The target is a carrier domain-containing protein from Gammaproteobacteria, and the sequence used may be just one domain of it. The site is a largely helical surface, edged by loops, that mixes hydrophobic and charged side chains.

Target sequence: MCFKAGNDELDTVKNLMLMALRAAIAQALDVEMDELEPEQRLVEDLAMDADKRAELVELIADTFDGLTLDLDALETIGQIYEAVVLEEFRDLEAQAAATGELAA

Starting nanobody sequence: EVQLVESGGGLVQPGGSLRLSCTTSTSDISFYIMGWYRQAPGKQRELVASISYSGLIKYADSMKGRFTISRDNARNTVFLEMNNLTTEDTAVYYCNALDLDPSFFLYDYWGQGTQVTVSS

Predicted structure:
Amino acid sequence: MCFKAGNDELDTVKNLMLMALRAAIAQALDVEMDELEPEQRLVEDLAMDADKRAELVELIADTFDGLTLDLDALETIGQIYEAVVLEEFRDLEAQAAATGELAA
Amino acid sequence: EVQLVESGGGLVQPGGSLRLSCTTSTSDISFYIMGWYRQAPGKQRELVASISYSGLIKYADSMKGRFTISRDNARNTVFLEMNNLTTEDTAVYYCNALDLDPSFFLYDYWGQGTQVTVSS
């Protein structure tokens, strides 16, 4: 009997990334972390203005090694998660590739 | 439980092409971020391509221009079109479905894998 837990270390990293993202969103939008739901719209439901958008972009970039999202193209909390998850999985692989691709 | 089944792997010569498919009969993939990963012997599993439920696409840098990911939600299927294959593409390719639940556990579902072998 074997559980397919995948890579426990990778699963831990993914969960930490999601917690850090949730904290960054809560901080930038001045809301409680447990108030955040995927369906919430950034502007209409959470009152994101230009200042909060700029802060969120900076917090995400600071938290995720320079990741820059175009928040104008995203409508909801869930879409922020989806964009970060996509980029961070590739970012982990890019970090491994950069370590191995030193210019001669 | 999401049960993912990969198909389309096999033996191909360098420079050849393959199209991998991943489907499920037990869930609706329109609610998942879908991905293709691969693992060559002695190496770590690595992302090949991923596609979100809203259609955002990411490729690993080494795959750019050679591989294309797509999804057909009506057929409950994700595809990976692989062109200009080299021996370094030899690996088991895994389909992955990621369930985003920010209030609960984040859980990946994995297929059993399909072998791709590039050899002359």

Numbering runs sequentially along each chain, with no antibody scheme. All structures and binding outcomes here are computer predictions, and none comes from an experiment.

At the start, the binder's CDR2 meets target Glu82, Ala83, Leu86 and Glu87. Its CDR1 touches target Val85, and its CDR3 reaches target Lys14, Leu18 and Tyr81.

## Round 1: position 33

Q: What does swapping binder isoleucine 33 to leucine do to predicted affinity?

A: It leaves it about the same, and the swap is not kept. Ile33, in CDR1, rests against target Val85. Leucine keeps that contact and adds target Leu86, while binder Phe31, Leu100 and Pro102 also gain contacts. Either side chain seems to suit this hydrophobic patch.

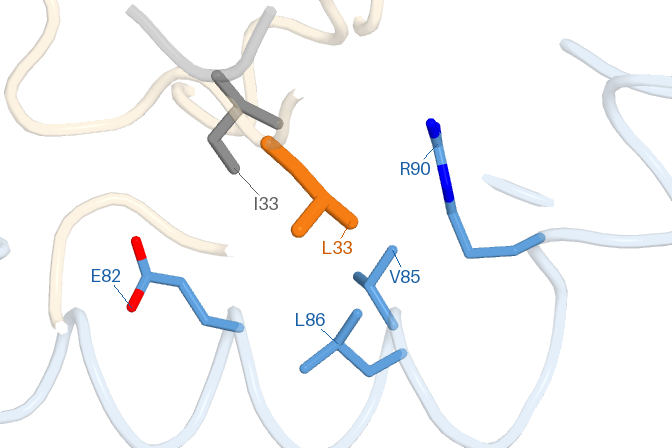
Isoleucine 33 to leucine near target Glu82, Val85, Leu86 and Arg90, with the old side chain gray, the new one orange and target residues blue. Dashes in these pictures mark polar contacts in a single prediction; the text counts only contacts that most of the models share.

## Round 2: positions 54 and 107

Q: Can a binder with serine 54 to glutamine and tyrosine 107 to glutamate out-bind the best design so far?

A: No, it is predicted to fall short. Ser54, in CDR2, hydrogen-bonds to target Glu82, while Tyr107, in CDR3, has no stable contact. The variant cannot be placed reliably, so its contacts are unknown, and neither swap can be singled out.

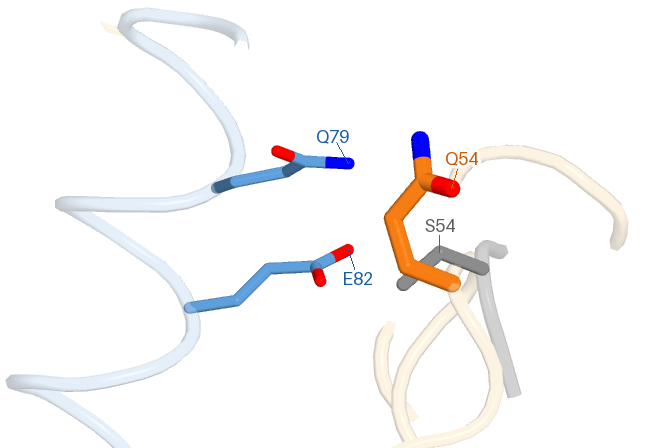
Serine 54 to glutamine, with target Gln79 and Glu82.

## Round 3: position 102

Q: Would swapping binder proline 102 to glycine disrupt binding?

A: No, modelled binding looks undisturbed. Pro102, in CDR3, only grazes target Arg22, and glycine makes no lasting contact, so there is probably little to lose. Proline stays for now.

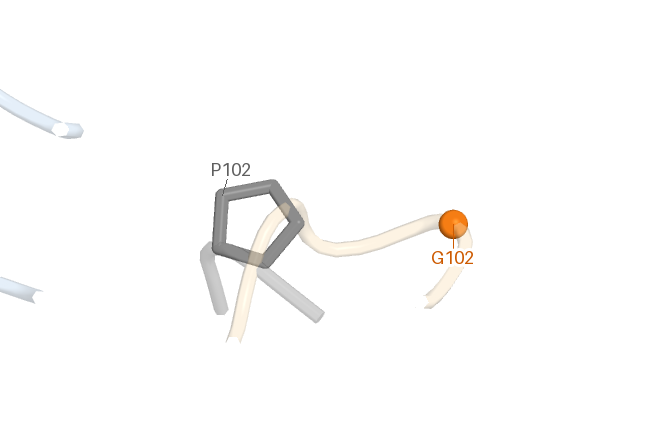
Proline 102 to glycine, with the old binder laid onto the new pose and no target residue close enough to draw.

## Round 4: position 59

Q: Could swapping binder tyrosine 59 to aspartate weaken the interaction?

A: Unlikely; it is predicted to stay similar. Neither residue at this CDR2 position holds a contact with the target, which may be why the new charge goes unnoticed. The swap is set aside.

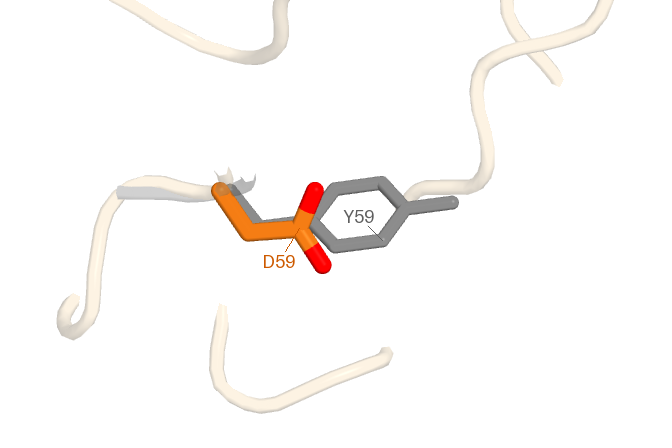
Tyrosine 59 to aspartate, with the old binder laid onto the new pose and no target residue within drawing range.

## Round 5: positions 54 and 102

Q: Might a binder with serine 54 to lysine and proline 102 to aspartate bind more poorly?

A: No; computed binding is similar, and neither swap is kept. Lysine could in principle replace serine's hydrogen bond to target Glu82 with a salt bridge, and aspartate could attract target Arg22. The pose is too uncertain to confirm either idea.

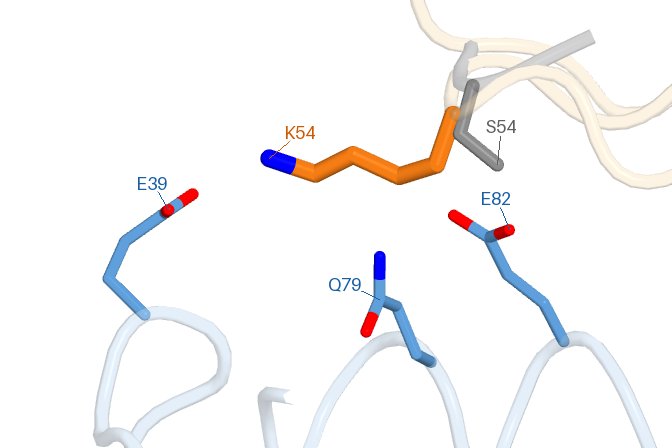
Serine 54 to lysine, with target Glu39, Gln79 and Glu82.

## Round 6: positions 52 and 59

Q: Would swapping binder serine 52 to leucine and tyrosine 59 to isoleucine be a gain or a loss?

A: A predicted loss. Ser52, in CDR2, sits against target Glu82 and hydrogen-bonds to it, which leucine's side chain cannot do. Position 59 has already tolerated aspartate, so suspicion falls on Leu52. This remains an inference, since the swaps come together and no dependable pose emerges.

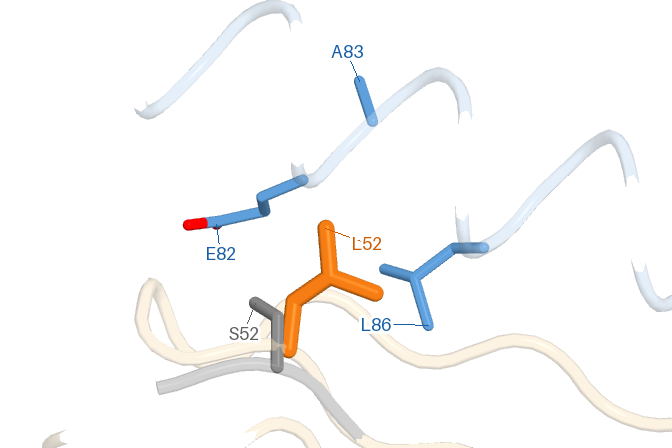
Serine 52 to leucine near target Glu82, Ala83 and Leu86, with the variant laid onto the earlier design's pose.

## Round 7: position 56

Q: What does swapping binder leucine 56 to isoleucine do to affinity?

A: Predicted affinity hardly moves, and leucine stays. Leu56, in CDR2, lies against target Glu82, Ala83 and Leu86. Isoleucine is equally large and similarly greasy, so it may fill the same role, though this variant's placement is uncertain.

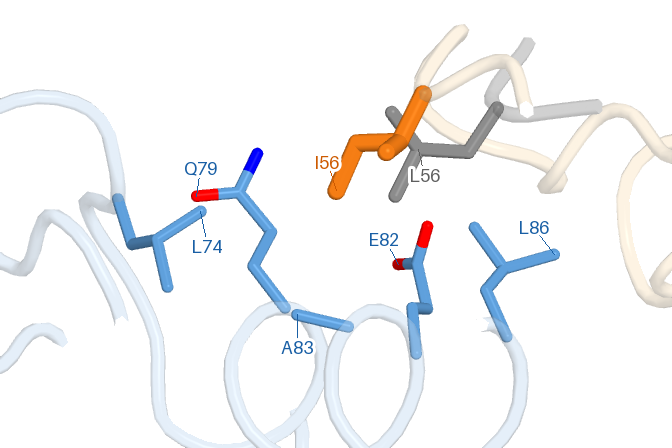
Leucine 56 to isoleucine, with target Leu74, Gln79, Glu82, Ala83 and Leu86.

## Round 8: position 54

Q: Can a binder with serine 54 to asparagine out-bind the best design so far?

A: No, its predicted binding is weaker. Asparagine can donate hydrogen bonds, but its amide may fit target Glu82 less neatly than serine's hydroxyl does. Without a trustworthy pose, that is only a guess.

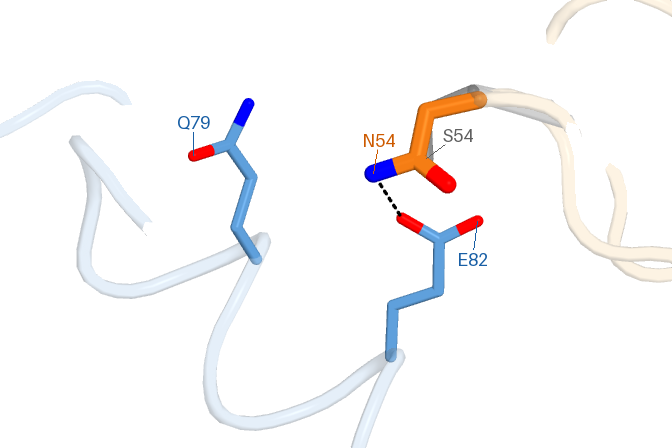
Serine 54 to asparagine, with target Gln79 and Glu82.

## Round 9: position 102

Q: Would swapping binder proline 102 to serine disrupt binding?

A: No, it enhances predicted binding, and this becomes the best design so far. Serine merely brushes target Pro38, where proline brushed Arg22. Elsewhere, binder Tyr32 settles against target Gly78 and Glu82, and binder Ile33 reaches target Leu86. Binder Tyr53 loses its packing on target Glu82, and binder Lys58 its salt bridge to target Glu87.

The benefit seems indirect, perhaps through the shape of CDR3. Removing proline is evidently not enough, since glycine only ties.

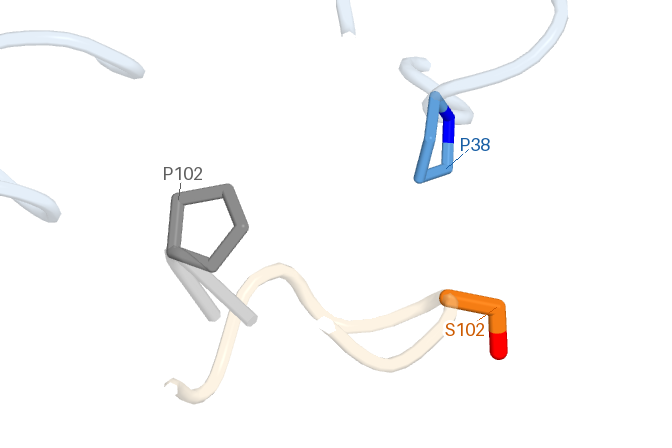
Proline 102 to serine near target Pro38, with the old binder laid onto the new pose.

## Round 10: position 104

Q: Could swapping binder phenylalanine 104 to arginine weaken the interaction?

A: Unlikely; it stays similar in the prediction, and phenylalanine is retained. Phe104, in CDR3, nestles among target Arg22, Leu36, Glu37, Pro38, Ile77 and Tyr81, whereas arginine just skims target Asn15. Binder Tyr32 and Tyr37 lose contacts too.

New polar contacts may compensate. Binder Lys58 and Asp108 form salt bridges with target Glu87 and Arg90 respectively, and binder Tyr53 gains a backbone hydrogen bond with target Glu82.

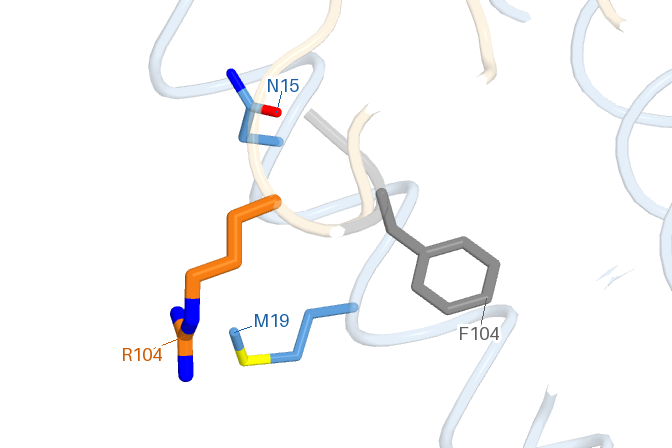
Phenylalanine 104 to arginine near target Asn15 and Met19, with the old binder laid onto the new pose.

## Round 11: position 32

Q: Might a binder with tyrosine 32 to leucine bind more poorly?

A: No; it is expected to bind far better, and it becomes the best design so far. Tyr32, in CDR1, lies against target Gly78 and Glu82. Leucine instead meets target Tyr81, Glu82 and Val85, and its compact, nonpolar side chain probably fits this face of the helix more snugly. Binder Arg45 also reaches target Ala97, and binder Lys58 trades a salt bridge with target Asp91 for one with Glu87.

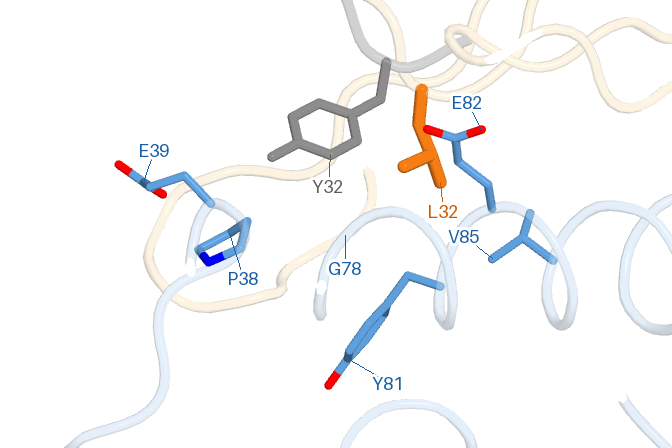
Tyrosine 32 to leucine, with target Pro38, Glu39, Gly78, Tyr81, Glu82 and Val85.

## Round 12: positions 58 and 99

Q: Would swapping binder lysine 58 to phenylalanine and aspartate 99 to tyrosine be a gain or a loss?

A: A predicted gain, and both swaps are carried forward. Lys58, in CDR2, touches target Leu86 and makes a salt bridge and a hydrogen bond with target Glu87. Phenylalanine gives up those bonds and lies against target Leu86 and Arg90, both plausible partners for a ring. Binder Tyr37 and Arg45 lose some contacts.

Position 99, in CDR3, has no stable target contact before or after, but it could affect loop shape or overall charge. The credit therefore belongs to the pair.

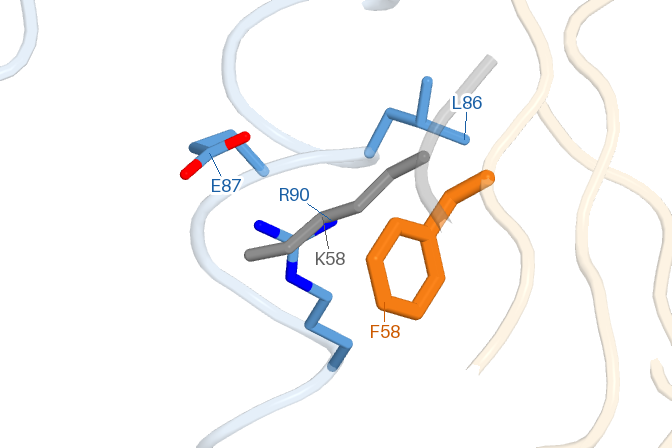
Lysine 58 to phenylalanine, with target Leu86, Glu87 and Arg90.

## Round 13: positions 53 and 104

Q: What does swapping binder tyrosine 53 to arginine and phenylalanine 104 to glycine do to affinity?

A: It sharply reduces predicted affinity. Position 53, in CDR2, hardly touches target Glu82 with either residue. Glycine vacates the pocket Phe104 fills and only grazes target Asn15, Leu18 and Arg22. Binder Ser103 also loses its backbone hydrogen bond with target Arg22.

Lost packing with nothing gained in return is a plausible cause. Still, Arg53 may contribute, and round 10 suggests that leaving this pocket can sometimes be offset.

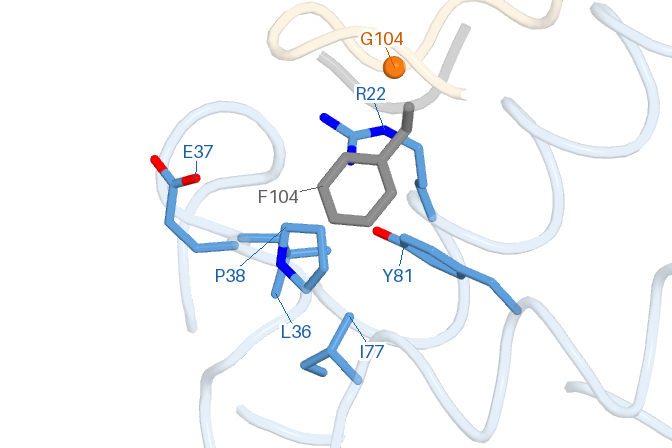
Phenylalanine 104 to glycine, with target Arg22, Leu36, Glu37, Pro38, Ile77 and Tyr81.

## Round 14: positions 54 and 101

Q: Can a binder with serine 54 to asparagine and aspartate 101 to glutamate out-bind the best design so far?

A: No, it falls far short in the prediction. Ser54 now touches target Gln79 and hydrogen-bonds to target Glu82 through both backbone and side chain. Asparagine presses on Glu82 but keeps only the backbone bond. Position 101, in CDR3, skims target Pro38 either way. Further off, binder Asp108 loses its salt bridge to target Lys14, and binder Trp110 leaves target Glu93. This round alone cannot divide the cost between the swaps.

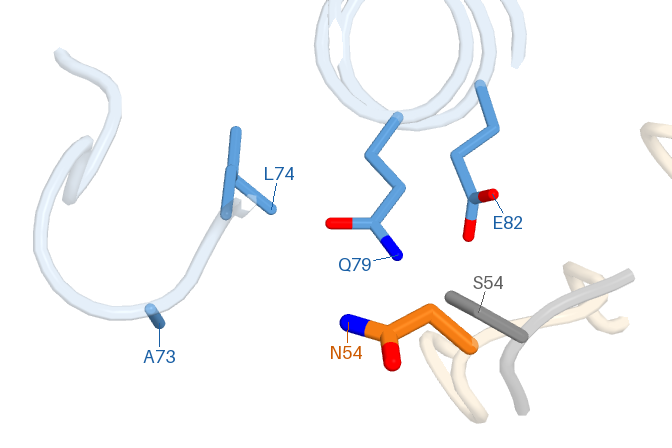
Serine 54 to asparagine, with target Ala73, Leu74, Gln79 and Glu82.

## Round 15: position 54

Q: Would swapping binder serine 54 to asparagine, on its own, disrupt binding of the best design so far?

A: Yes, predicted binding suffers. Asparagine keeps both hydrogen bonds to target Glu82 and the contact with Gln79, but the pose shifts. Binder Gln44, Leu56 and Phe105 lose contact with target Ala98, Glu82 and Asn15 respectively, while binder Tyr107 picks up target Lys4. Accommodating the amide seems to cost packing elsewhere. The drop is smaller than in round 14, suggesting that binder Glu101 adds to the loss there.

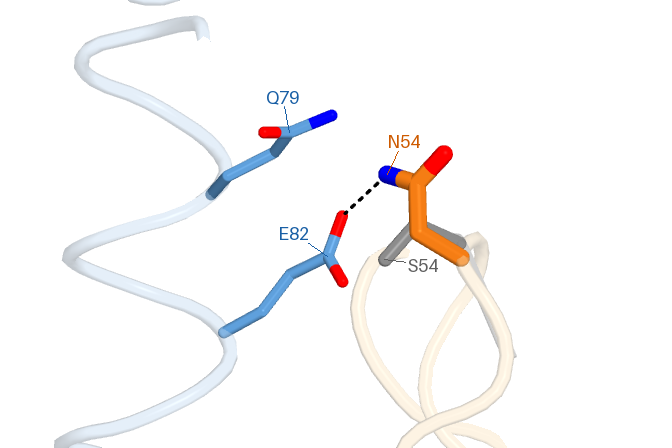
Serine 54 to asparagine, beside target Gln79 and Glu82.

## Round 16: position 57

Q: Could swapping binder isoleucine 57 to phenylalanine weaken the interaction?

A: Unlikely; computed binding stays similar, and the swap is not kept. Both side chains at this CDR2 position make only glancing contact with target Leu86, so the ring apparently finds nothing more to grip.

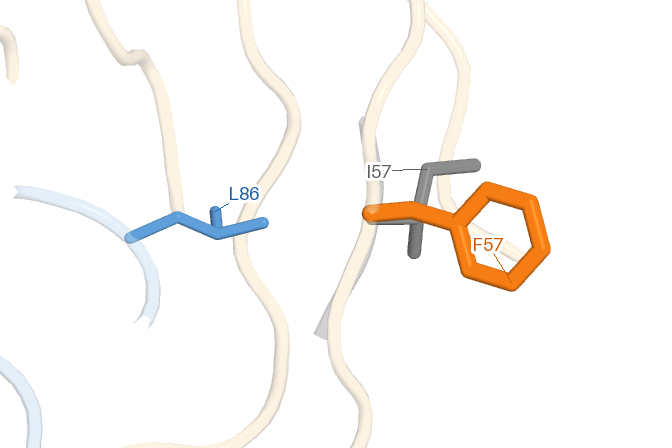
Isoleucine 57 to phenylalanine, with target Leu86.

## Round 17: position 56

Q: Might a binder with leucine 56 to tyrosine bind more poorly?

A: Yes, poorer binding is expected. Leu56 rests on target Glu82 and Ala83, while tyrosine leaves them for target Leu74. Binder Ser54 gains a hydrogen bond to target Gln79, but binder Gln44 and Trp110 lose their contacts with target Ala98 and Glu93. The ring may be too bulky for a spot where leucine and isoleucine fare alike.

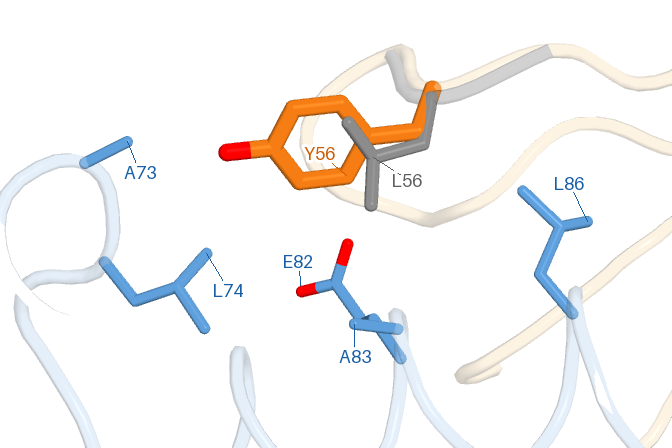
Leucine 56 to tyrosine, with target Ala73, Leu74, Glu82, Ala83 and Leu86.

## The resulting design

The overall best is the round 12 design, carrying tyrosine 32 to leucine, lysine 58 to phenylalanine, aspartate 99 to tyrosine and proline 102 to serine. It is predicted to bind far better than the starting nanobody, and its interface is modelled with confidence.

Final sequence: EVQLVESGGGLVQPGGSLRLSCTTSTSDISFLIMGWYRQAPGKQRELVASISYSGLIFYADSMKGRFTISRDNARNTVFLEMNNLTTEDTAVYYCNALYLDSSFFLYDYWGQGTQVTVSS

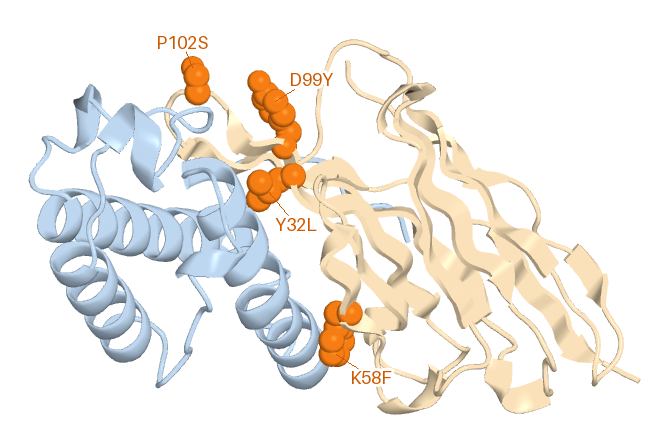
The whole final complex, with the target pale blue, the binder pale orange and side chains that differ from the start as orange spheres.

## What this target wants

The predictions favor hydrophobic cover along the target helix from Tyr81 to Arg90. That means leucine at binder position 32, isoleucine or leucine at 33, a medium aliphatic side chain at 56, and phenylalanine at 58, which is tested only together with Tyr99. Within that stretch, target Glu82 is well served by hydrogen bonds from the binder's small Ser52 and Ser54.

In the binder's CDR3, the predictions favor serine at 102 and keeping Phe104 in the pocket between target Arg22, Pro38 and Tyr81, although arginine ties in an earlier design. Binder Leu106 covers target Leu18 and Phe89, and binder Asp108 pairs with target Lys14, but neither is tested by a swap.

The predictions argue against asparagine at binder position 54 and tyrosine at 56. Leu52, Gln54, Glu101 and Gly104 also call for caution, though each appears only in a paired swap. The single swaps at binder positions 57 and 59, which have little or no target contact, bring no predicted benefit.